# Tuning a nanobody against a pyrin domain-containing protein

The target was a pyrin domain-containing protein from Toxicofera, possibly just one domain of it.

Target sequence: MIVNVRCTIENVLEDLTEDELRKFKANLRDYQVKPGYNNIPRGQLQKADALDLSDLLISFYNEDYAVEVAAAVLMASNCHPQAQRLLRAV

Starting nanobody, numbered sequentially rather than by an antibody scheme: QVQLQESGGGLVQPGGSLRLSCAASGRISGLSLSSWFRQAPGKEREFVATAFLNTGSTFYADSVQGRFTVSRDNAKNTVYLQMNSLKPEDTAVYYCAIRELIGGSFAKEYWGQGTQVTVSS

The two are predicted to dock like this:
Amino acid sequence: MIVNVRCTIENVLEDLTEDELRKFKANLRDYQVKPGYNNIPRGQLQKADALDLSDLLISFYNEDYAVEVAAAVLMASNCHPQAQRLLRAV
Amino acid sequence: QVQLQESGGGLVQPGGSLRLSCAASGRISGLSLSSWFRQAPGKEREFVATAFLNTGSTFYADSVQGRFTVSRDNAKNTVYLQMNSLKPEDTAVYYCAIRELIGGSFAKEYWGQGTQVTVSS
Repeated sequence: MIVNVRCTIENVLEDLTEDELRKFKANLRDYQVKPGYNNIPRGQLQKADALDLSDLLISFYNEDYAVEVAAAVLMASNCHPQAQRLLRAV
Repeated sequence: QVQLQESGGGLVQPGGSLRLSCAASGRISGLSLSSWFRQAPGKEREFVATAFLNTGSTFYADSVQGRFTVSRDNAKNTVYLQMNSLKPEDTAVYYCAIRELIGGSFAKEYWGQGTQVTVSS
């Protein structure tokens, strides 16, 4: 089966409430990324919706690392069902 | 073409341990993650664990956290699921899955045939 990683990330993030999304963005801003990568600047996260976030994650981290970052930040934001859904779907 | 073969399932008493293996054959390029799922009779397939092969990061379902461990042996191209403190609720067919990046934000997934784990007195 073939899966679109960016669309999968977007669909999972669309299930977050407004409060969960705000926490996700804060944790994503502060996430300790591996050497060779940069954190997404706060200015780009401030008004980002799920589509924007999926694009930013892929552009900053590529498909592989973006999934790991998204899952880790969802877990840090206490969004365990969404993290598990992401890891199931990709 | 990647083919996956699970092994290591069986019958075990509550509190026991099993180690499942997922051996991958064929060419794997762009491989990013390996996951374990399980399906009990009459239930939907549920997430168990994922390992990101490049970074070594692991994620677990809440129901298995602290009891199950994912590991790998790169020389054997094999991923393992160590299951400790097994409970009757862990009874299921366990499947491994691997995701291979194929470009353009697309990933191809591969599934094994499953191995039965039964936890019963």

Every structure and binding effect here came from a computer model's assessment of the interface, and none was measured.

## Mutant 1: R99I and G104Y

R99I with G104Y rendered the binder far less potent in the prediction. In the starting design, CDR3's Arg99 hydrogen-bonded to the backbone of target Arg88 and Val90, while Gly104 only grazed target Glu63. The mutant could not be placed reliably on the target. Isoleucine's side chain cannot donate hydrogen bonds, which may have mattered, but the bulky tyrosine could also have contributed.

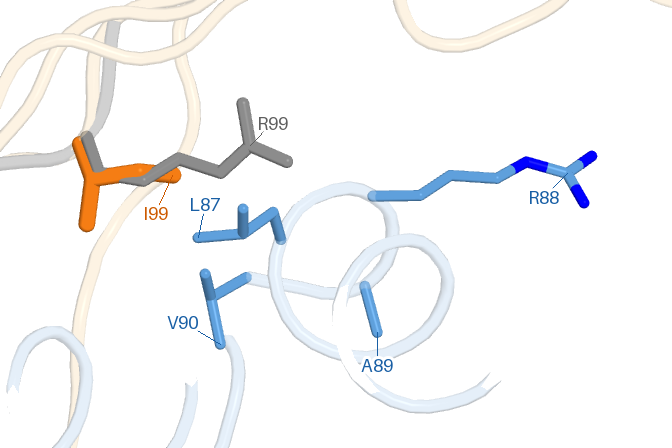
R99I beside target Leu87, Arg88 and Val90, with the old side chain in gray, the new one in orange and target residues in blue. Here and below, any dashes link polar atoms that lie close in one sampled model; some don't hold up in repeat predictions, and the text doesn't count them.

## Mutant 2: T50F and S57G

For T50F with S57G, predicted affinity was much lower than for the running best. Both positions lie in CDR2, where Thr50 had rested against target Leu87 and Ser57 had hydrogen-bonded to target Glu68. No dependable complex emerged. Phenylalanine may have crowded the leucine, and glycine removed the hydroxyl that suited the glutamate, but the two effects could not be separated.

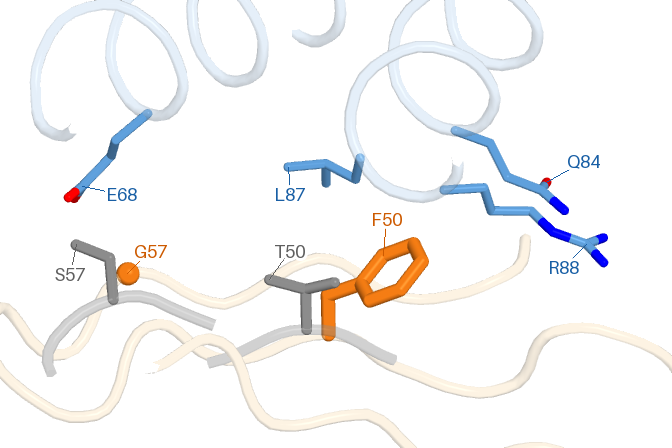
T50F and S57G near target Glu68, Gln84, Leu87 and Arg88.

## Mutant 3: S32T and F59K

The model placed S32T with F59K far below the running best. Ser32 in CDR1 had only brushed target Asp64, whereas Phe59 in CDR2 had covered a helical patch of Glu68, Ala71, Ala72, Met75 and Leu87. The mutant's binding mode was unresolved. Putting charged lysine on that mostly nonpolar surface seemed the likelier problem, though it was not tested alone.

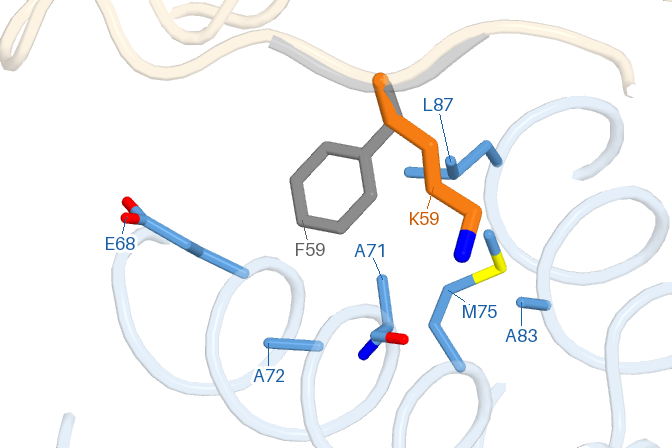
F59K laid onto the earlier design's pose, with target Glu68, Ala71, Ala72, Met75 and Leu87.

## Mutant 4: S105Y

Given S105Y, the model expected essentially unaltered binding. Ser105 in CDR3 had used its backbone to hydrogen-bond with target Val5 and Glu63. Tyrosine gave up those bonds but lay against target Ile2, Val3 and Asn4, hydrogen-bonding to the last. Binder Arg99 also gained a bond to the backbone of target Leu87. The gains and losses apparently balanced, so Ser105 stayed.

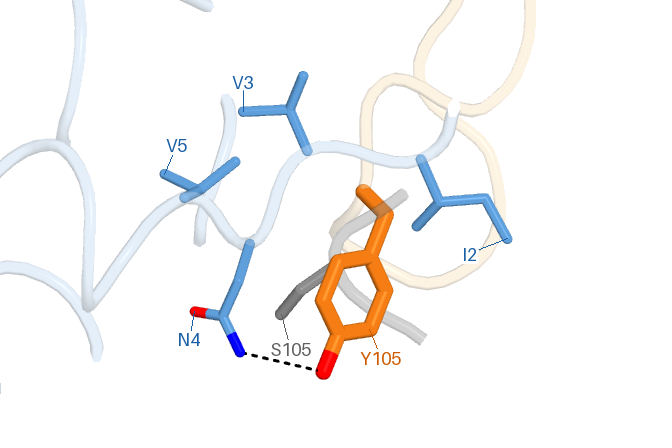
S105Y near target Ile2, Val3, Asn4 and Val5, with the old binder laid onto the new pose.

## Mutant 5: F52M

F52M made the binder much less potent, according to the model. CDR2's Phe52 had nestled against target Val67, Glu68 and Leu87, and methionine left no trustworthy pose. Methionine is hydrophobic too, but slender and flexible, so this helical surface probably needed the broad, rigid shape of the ring.

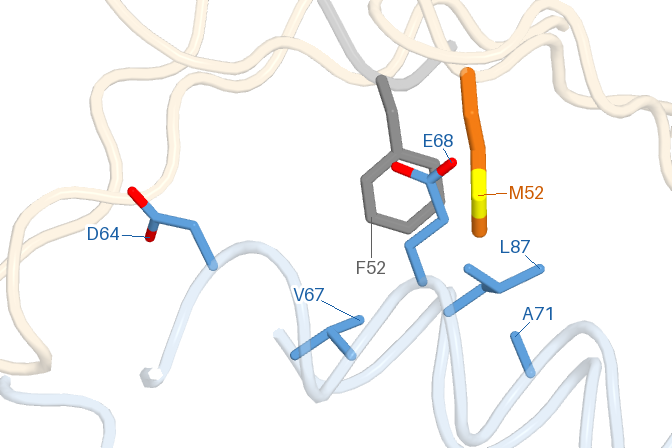
F52M with target Val67, Glu68 and Leu87.

## Mutant 6: S32R and N54W

Computed affinity for S32R with N54W was far lower than for the running best. Both sites had bordered target Asp64, with CDR1's Ser32 scarcely reaching it and CDR2's Asn54 hydrogen-bonding to it. The model found no convincing complex. Arginine might have been expected to suit an aspartate, but both replacements added considerable bulk, and either could have spoiled the fit.

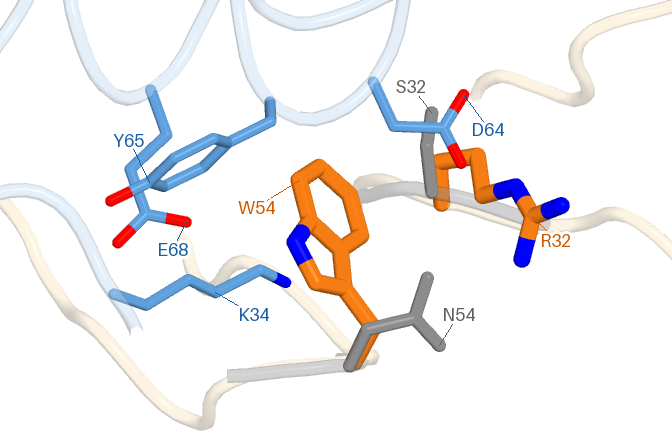
S32R and N54W near target Lys34, Asp64, Tyr65 and Glu68.

## Mutant 7: S57F and S105R

Computational scoring put S57F with S105R far below the running best. Ser57 had hydrogen-bonded to target Glu68, and the Ser105 backbone to target Val5 and Glu63. The mutant had no reliable placement. As in mutant 2, losing the Ser57 hydroxyl coincided with a steep drop, suggesting that Glu68 favored a small hydrogen-bond donor, though a second change again clouded the comparison.

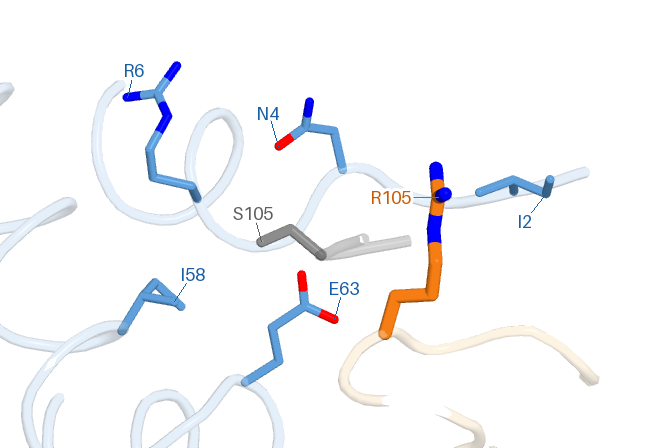
S105R among target Asn4, Arg6, Ile58 and Glu63.

## Mutant 8: F52Y and K108R

With F52Y and K108R, the model expected greatly diminished binding. Phe52 had sat against target Val67, Glu68 and Leu87, while CDR3's Lys108 had made only glancing contact with target Met1. No credible pose remained. Tyrosine kept the ring, but its hydroxyl may have been hard to accommodate in a largely nonpolar spot. A role for K108R could not be excluded.

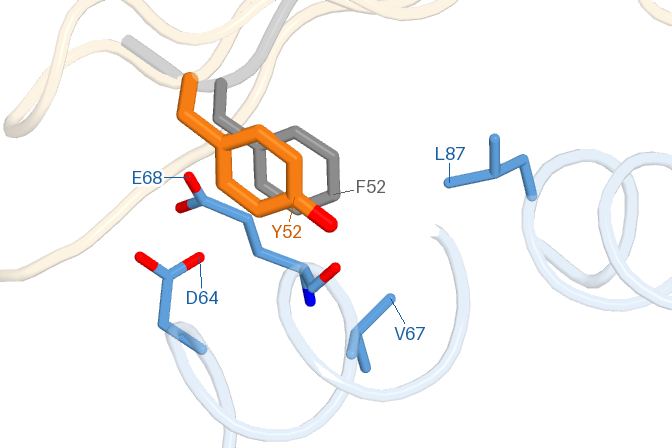
F52Y beside target Asp64, Val67, Glu68 and Leu87.

## Mutant 9: S105V

S105V left the binder about as potent as before in the prediction. Valine kept serine's backbone pairing with target Val5, lost the hydrogen bond to target Glu63, and leaned on both Glu63 and Arg6. Together with the tyrosine result, this suggested that position 105 could accept quite different side chains without benefiting. The change was not kept.

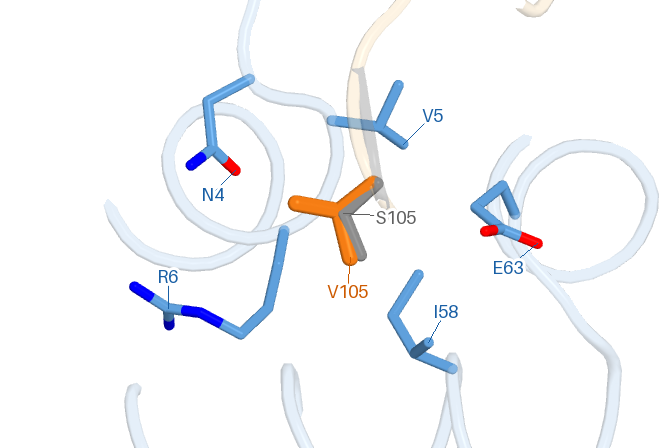
S105V with target Val5, Arg6 and Glu63.

## Mutant 10: T50I and R99W

The T50I and R99W variant had much lower predicted affinity than the running best. The target contacts at stake were Thr50's with Leu87 and Arg99's with the backbone of Arg88 and Val90. The model could not settle on a complex. Tryptophan cannot reproduce arginine's flexible reach and fan of hydrogen-bond donors, though the larger residue at position 50 may also have interfered.

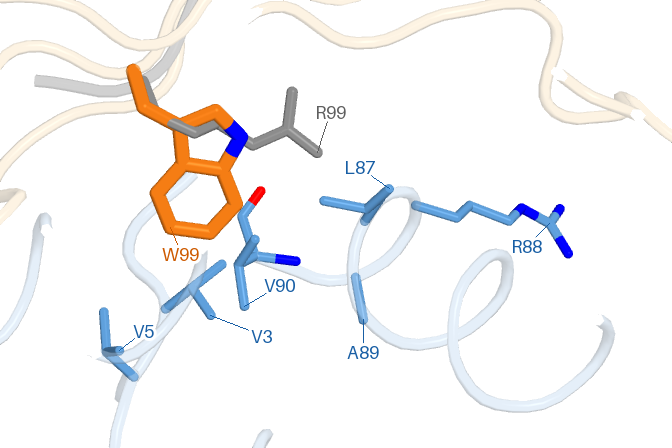
R99W laid onto the earlier design's pose, near target Leu87, Arg88 and Val90.

## Mutant 11: S105G and K108Y

The model ranked S105G with K108Y far below the running best. Glycine preserved the backbone hydrogen bonds to target Val5 and Glu63, losing only serine's packing against Glu63. Tyr108 met target Ile2, where lysine had skimmed Met1. These modest differences did not explain so large a drop, although glycine may have made CDR3 floppier.

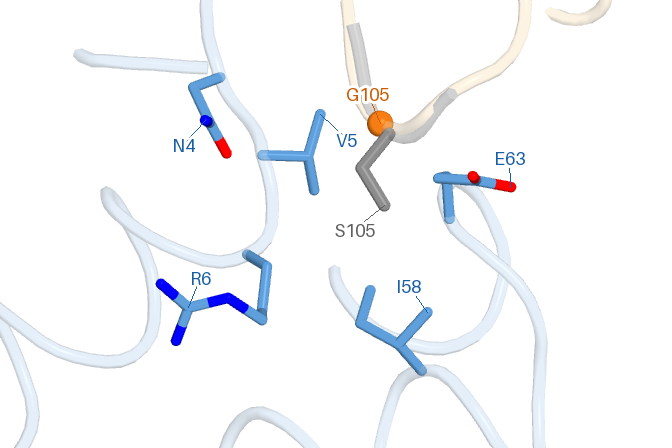
S105G beside target Val5, Arg6 and Glu63.

## Mutant 12: I102V

Given I102V, the model expected improved binding, and this mutant became the running best. Neither isoleucine nor valine at this CDR3 position made consistent contact with the target, so the contacts offered no explanation. Trimming the side chain by one carbon may have changed how the loop settled.

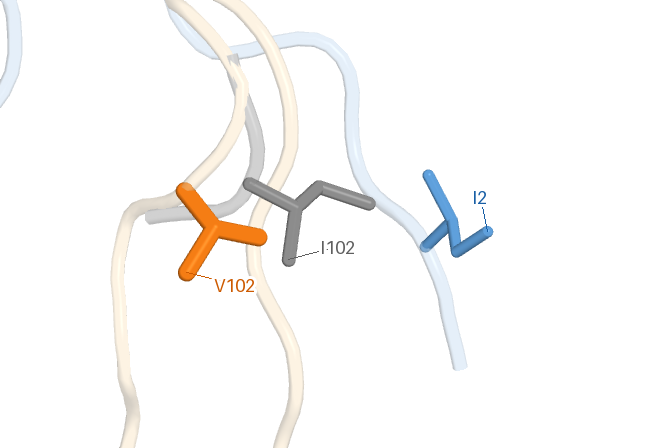
I102V with target Ile2.

## Mutant 13: F52V

F52V, made on the Val102 design, rendered the binder far less potent in the model. With valine replacing the ring against target Val67, Glu68 and Leu87, no dependable pose was found. Valine is nonpolar but short, and probably could not span that surface. As with methionine, hydrophobicity alone seemed insufficient.

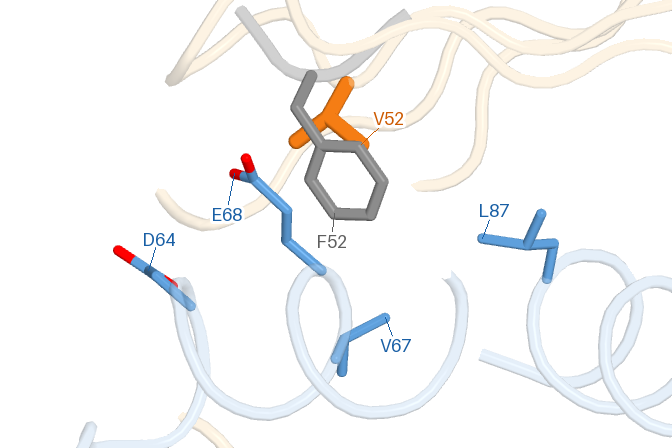
F52V near target Val67, Glu68 and Leu87.

## Mutant 14: L31K and K108E

For L31K with K108E, predicted affinity was higher, and both changes joined I102V in the running best. CDR1's Leu31 had made no lasting target contact, but lysine reached target Asp64, bringing positive charge toward an acidic patch. Position 108 stayed off the target before and after.

Elsewhere, binder Gly104 gained a backbone hydrogen bond with target Val5, and binder Arg99 stopped packing against target Val90. The new lysine contact was a plausible source of the gain, but neither change was tested alone.

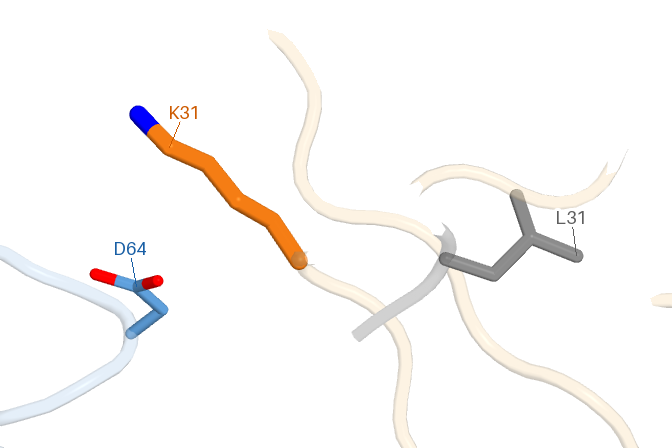
L31K beside target Asp64, with the old binder laid onto the new pose.

## Mutant 15: L101E

Scoring in the model placed L101E far below the running best. CDR3's Leu101 had lain against target Glu63 and Asp64, and glutamate put a negative charge close to Asp64. Binder Lys31 lost its contact with that aspartate, and binder Arg99 lost hydrogen bonds to the backbone of target Leu87 and Arg88. A new backbone bond from binder Gly104 to target Glu63 did not compensate. Charge repulsion probably unsettled this part of the interface.

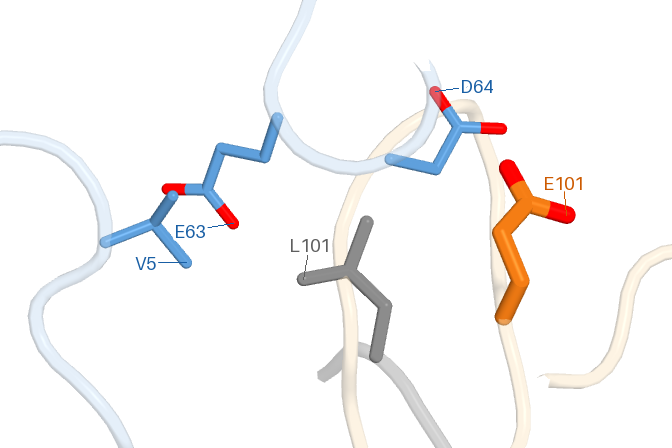
L101E with target Val5, Glu63 and Asp64.

## Mutant 16: F106Y

With F106Y, the model expected binding to stay about the same. In the running best, CDR3's Phe106 sat against target Val5 and Val90, and tyrosine did likewise. The shared ring presumably supplied the packing, with the hydroxyl adding no evident benefit. Phenylalanine was retained.

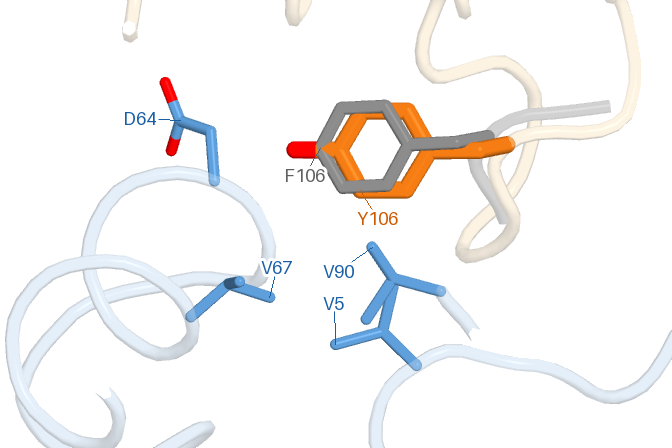
F106Y beside target Val5 and Val90.

## Mutant 17: F52R

F52R was predicted to make the binder much less potent. Phenylalanine had again been resting on target Val67, Glu68 and Leu87, and arginine yielded no reliable complex. Although Glu68 offered an opposite charge, that apparently could not replace a nonpolar ring against the valine and leucine.

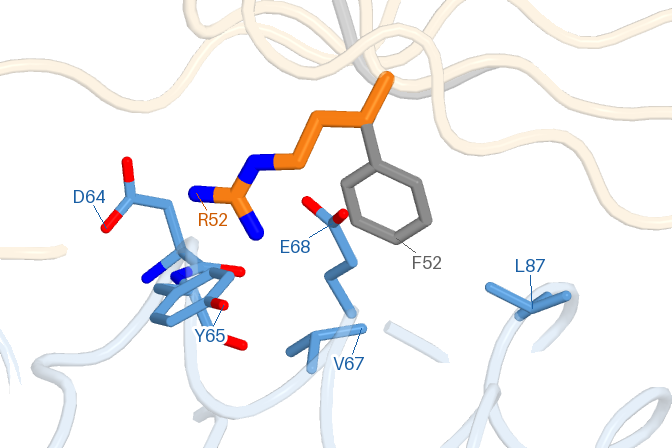
F52R laid onto the earlier design's pose, with target Asp64, Val67, Glu68 and Leu87.

## Mutant 18: G104R

The G104R variant had higher computed affinity and became the running best. Arginine preserved glycine's backbone hydrogen bond with target Val5 and added packing against target Glu63. A long, positive side chain plausibly suited this acidic edge, although no salt bridge was identified.

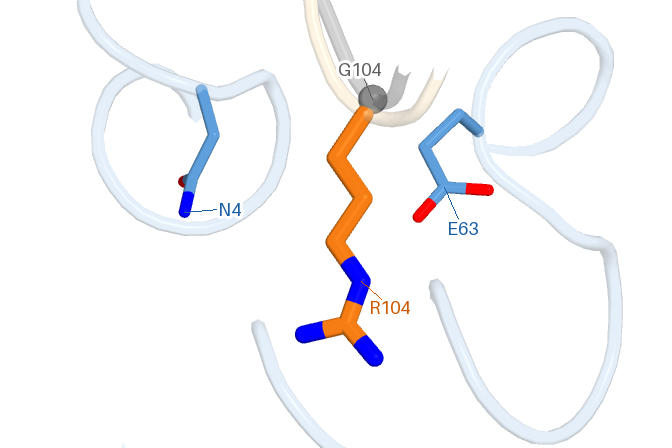
G104R near target Asn4 and Glu63.

## Mutant 19: F59L and R99N

The model put F59L with R99N far below the running best. Phe59 had covered the target patch around Ala71, Met75 and Leu87, and Arg99 had hydrogen-bonded to the backbone of target Arg88 and Val90. The mutant could not be positioned with confidence. Leucine offers less surface and asparagine less reach, so either change might have been responsible.

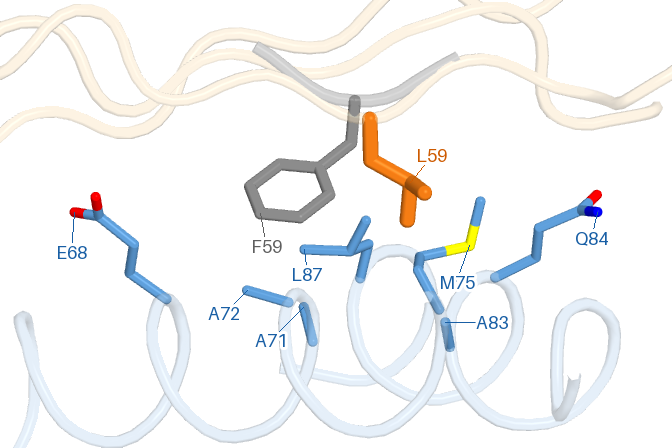
F59L laid onto the earlier design's pose, near target Ala71, Ala72, Met75 and Leu87.

## The final design

The best design overall was mutant 18, carrying L31K, I102V, G104R and K108E. It was predicted to bind far better than the starting nanobody, with a confidently modelled interface.

Final sequence: QVQLQESGGGLVQPGGSLRLSCAASGRISGKSLSSWFRQAPGKEREFVATAFLNTGSTFYADSVQGRFTVSRDNAKNTVYLQMNSLKPEDTAVYYCAIRELVGRSFAEEYWGQGTQVTVSS

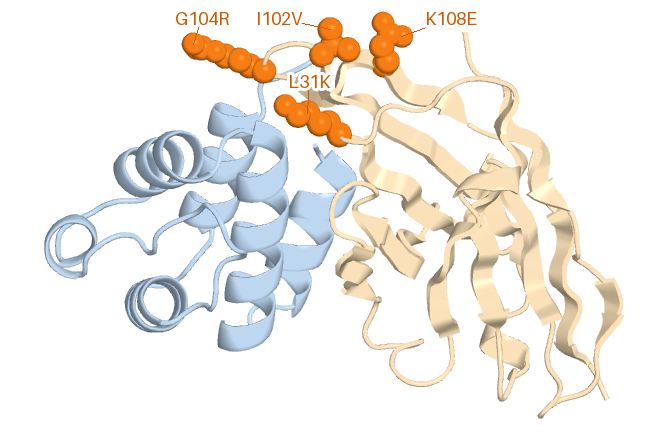
The final complex, with the target in pale blue, the binder in pale orange and the side chains that differ from the start as orange spheres.

## What this target wants

The predictions favored a nonpolar core on the target helices, with binder Phe52 against Val67 and Leu87, and binder Phe59 across Ala71, Ala72, Met75 and Leu87. Phe52 had the firmest support, since methionine, valine and arginine each fared badly alone. Binder Thr50 and the framework's Phe37 and Phe47 extended this surface over target Gln84, Leu87 and Arg88.

Around the core, the favored design offered the hydroxyls of Thr55 and Ser57 to target Glu68, Asp62 to target His80, and Arg99 to the backbone near the target's C-terminus. Replacing Thr50, Ser57, Phe59 or Arg99 always accompanied a large predicted loss, though only in paired changes.

Beside target Glu63 and Asp64, the model favored uncharged Leu101 with positive neighbors, Arg104 and probably Lys31, along with a CDR3 backbone bond to target Val5. Position 105 tolerated tyrosine or valine, position 106 accepted phenylalanine or tyrosine, and valine was preferred to isoleucine at 102 for unclear reasons. The clearest things to avoid, by these predictions, were replacing Phe52 and placing a negative charge next to target Asp64.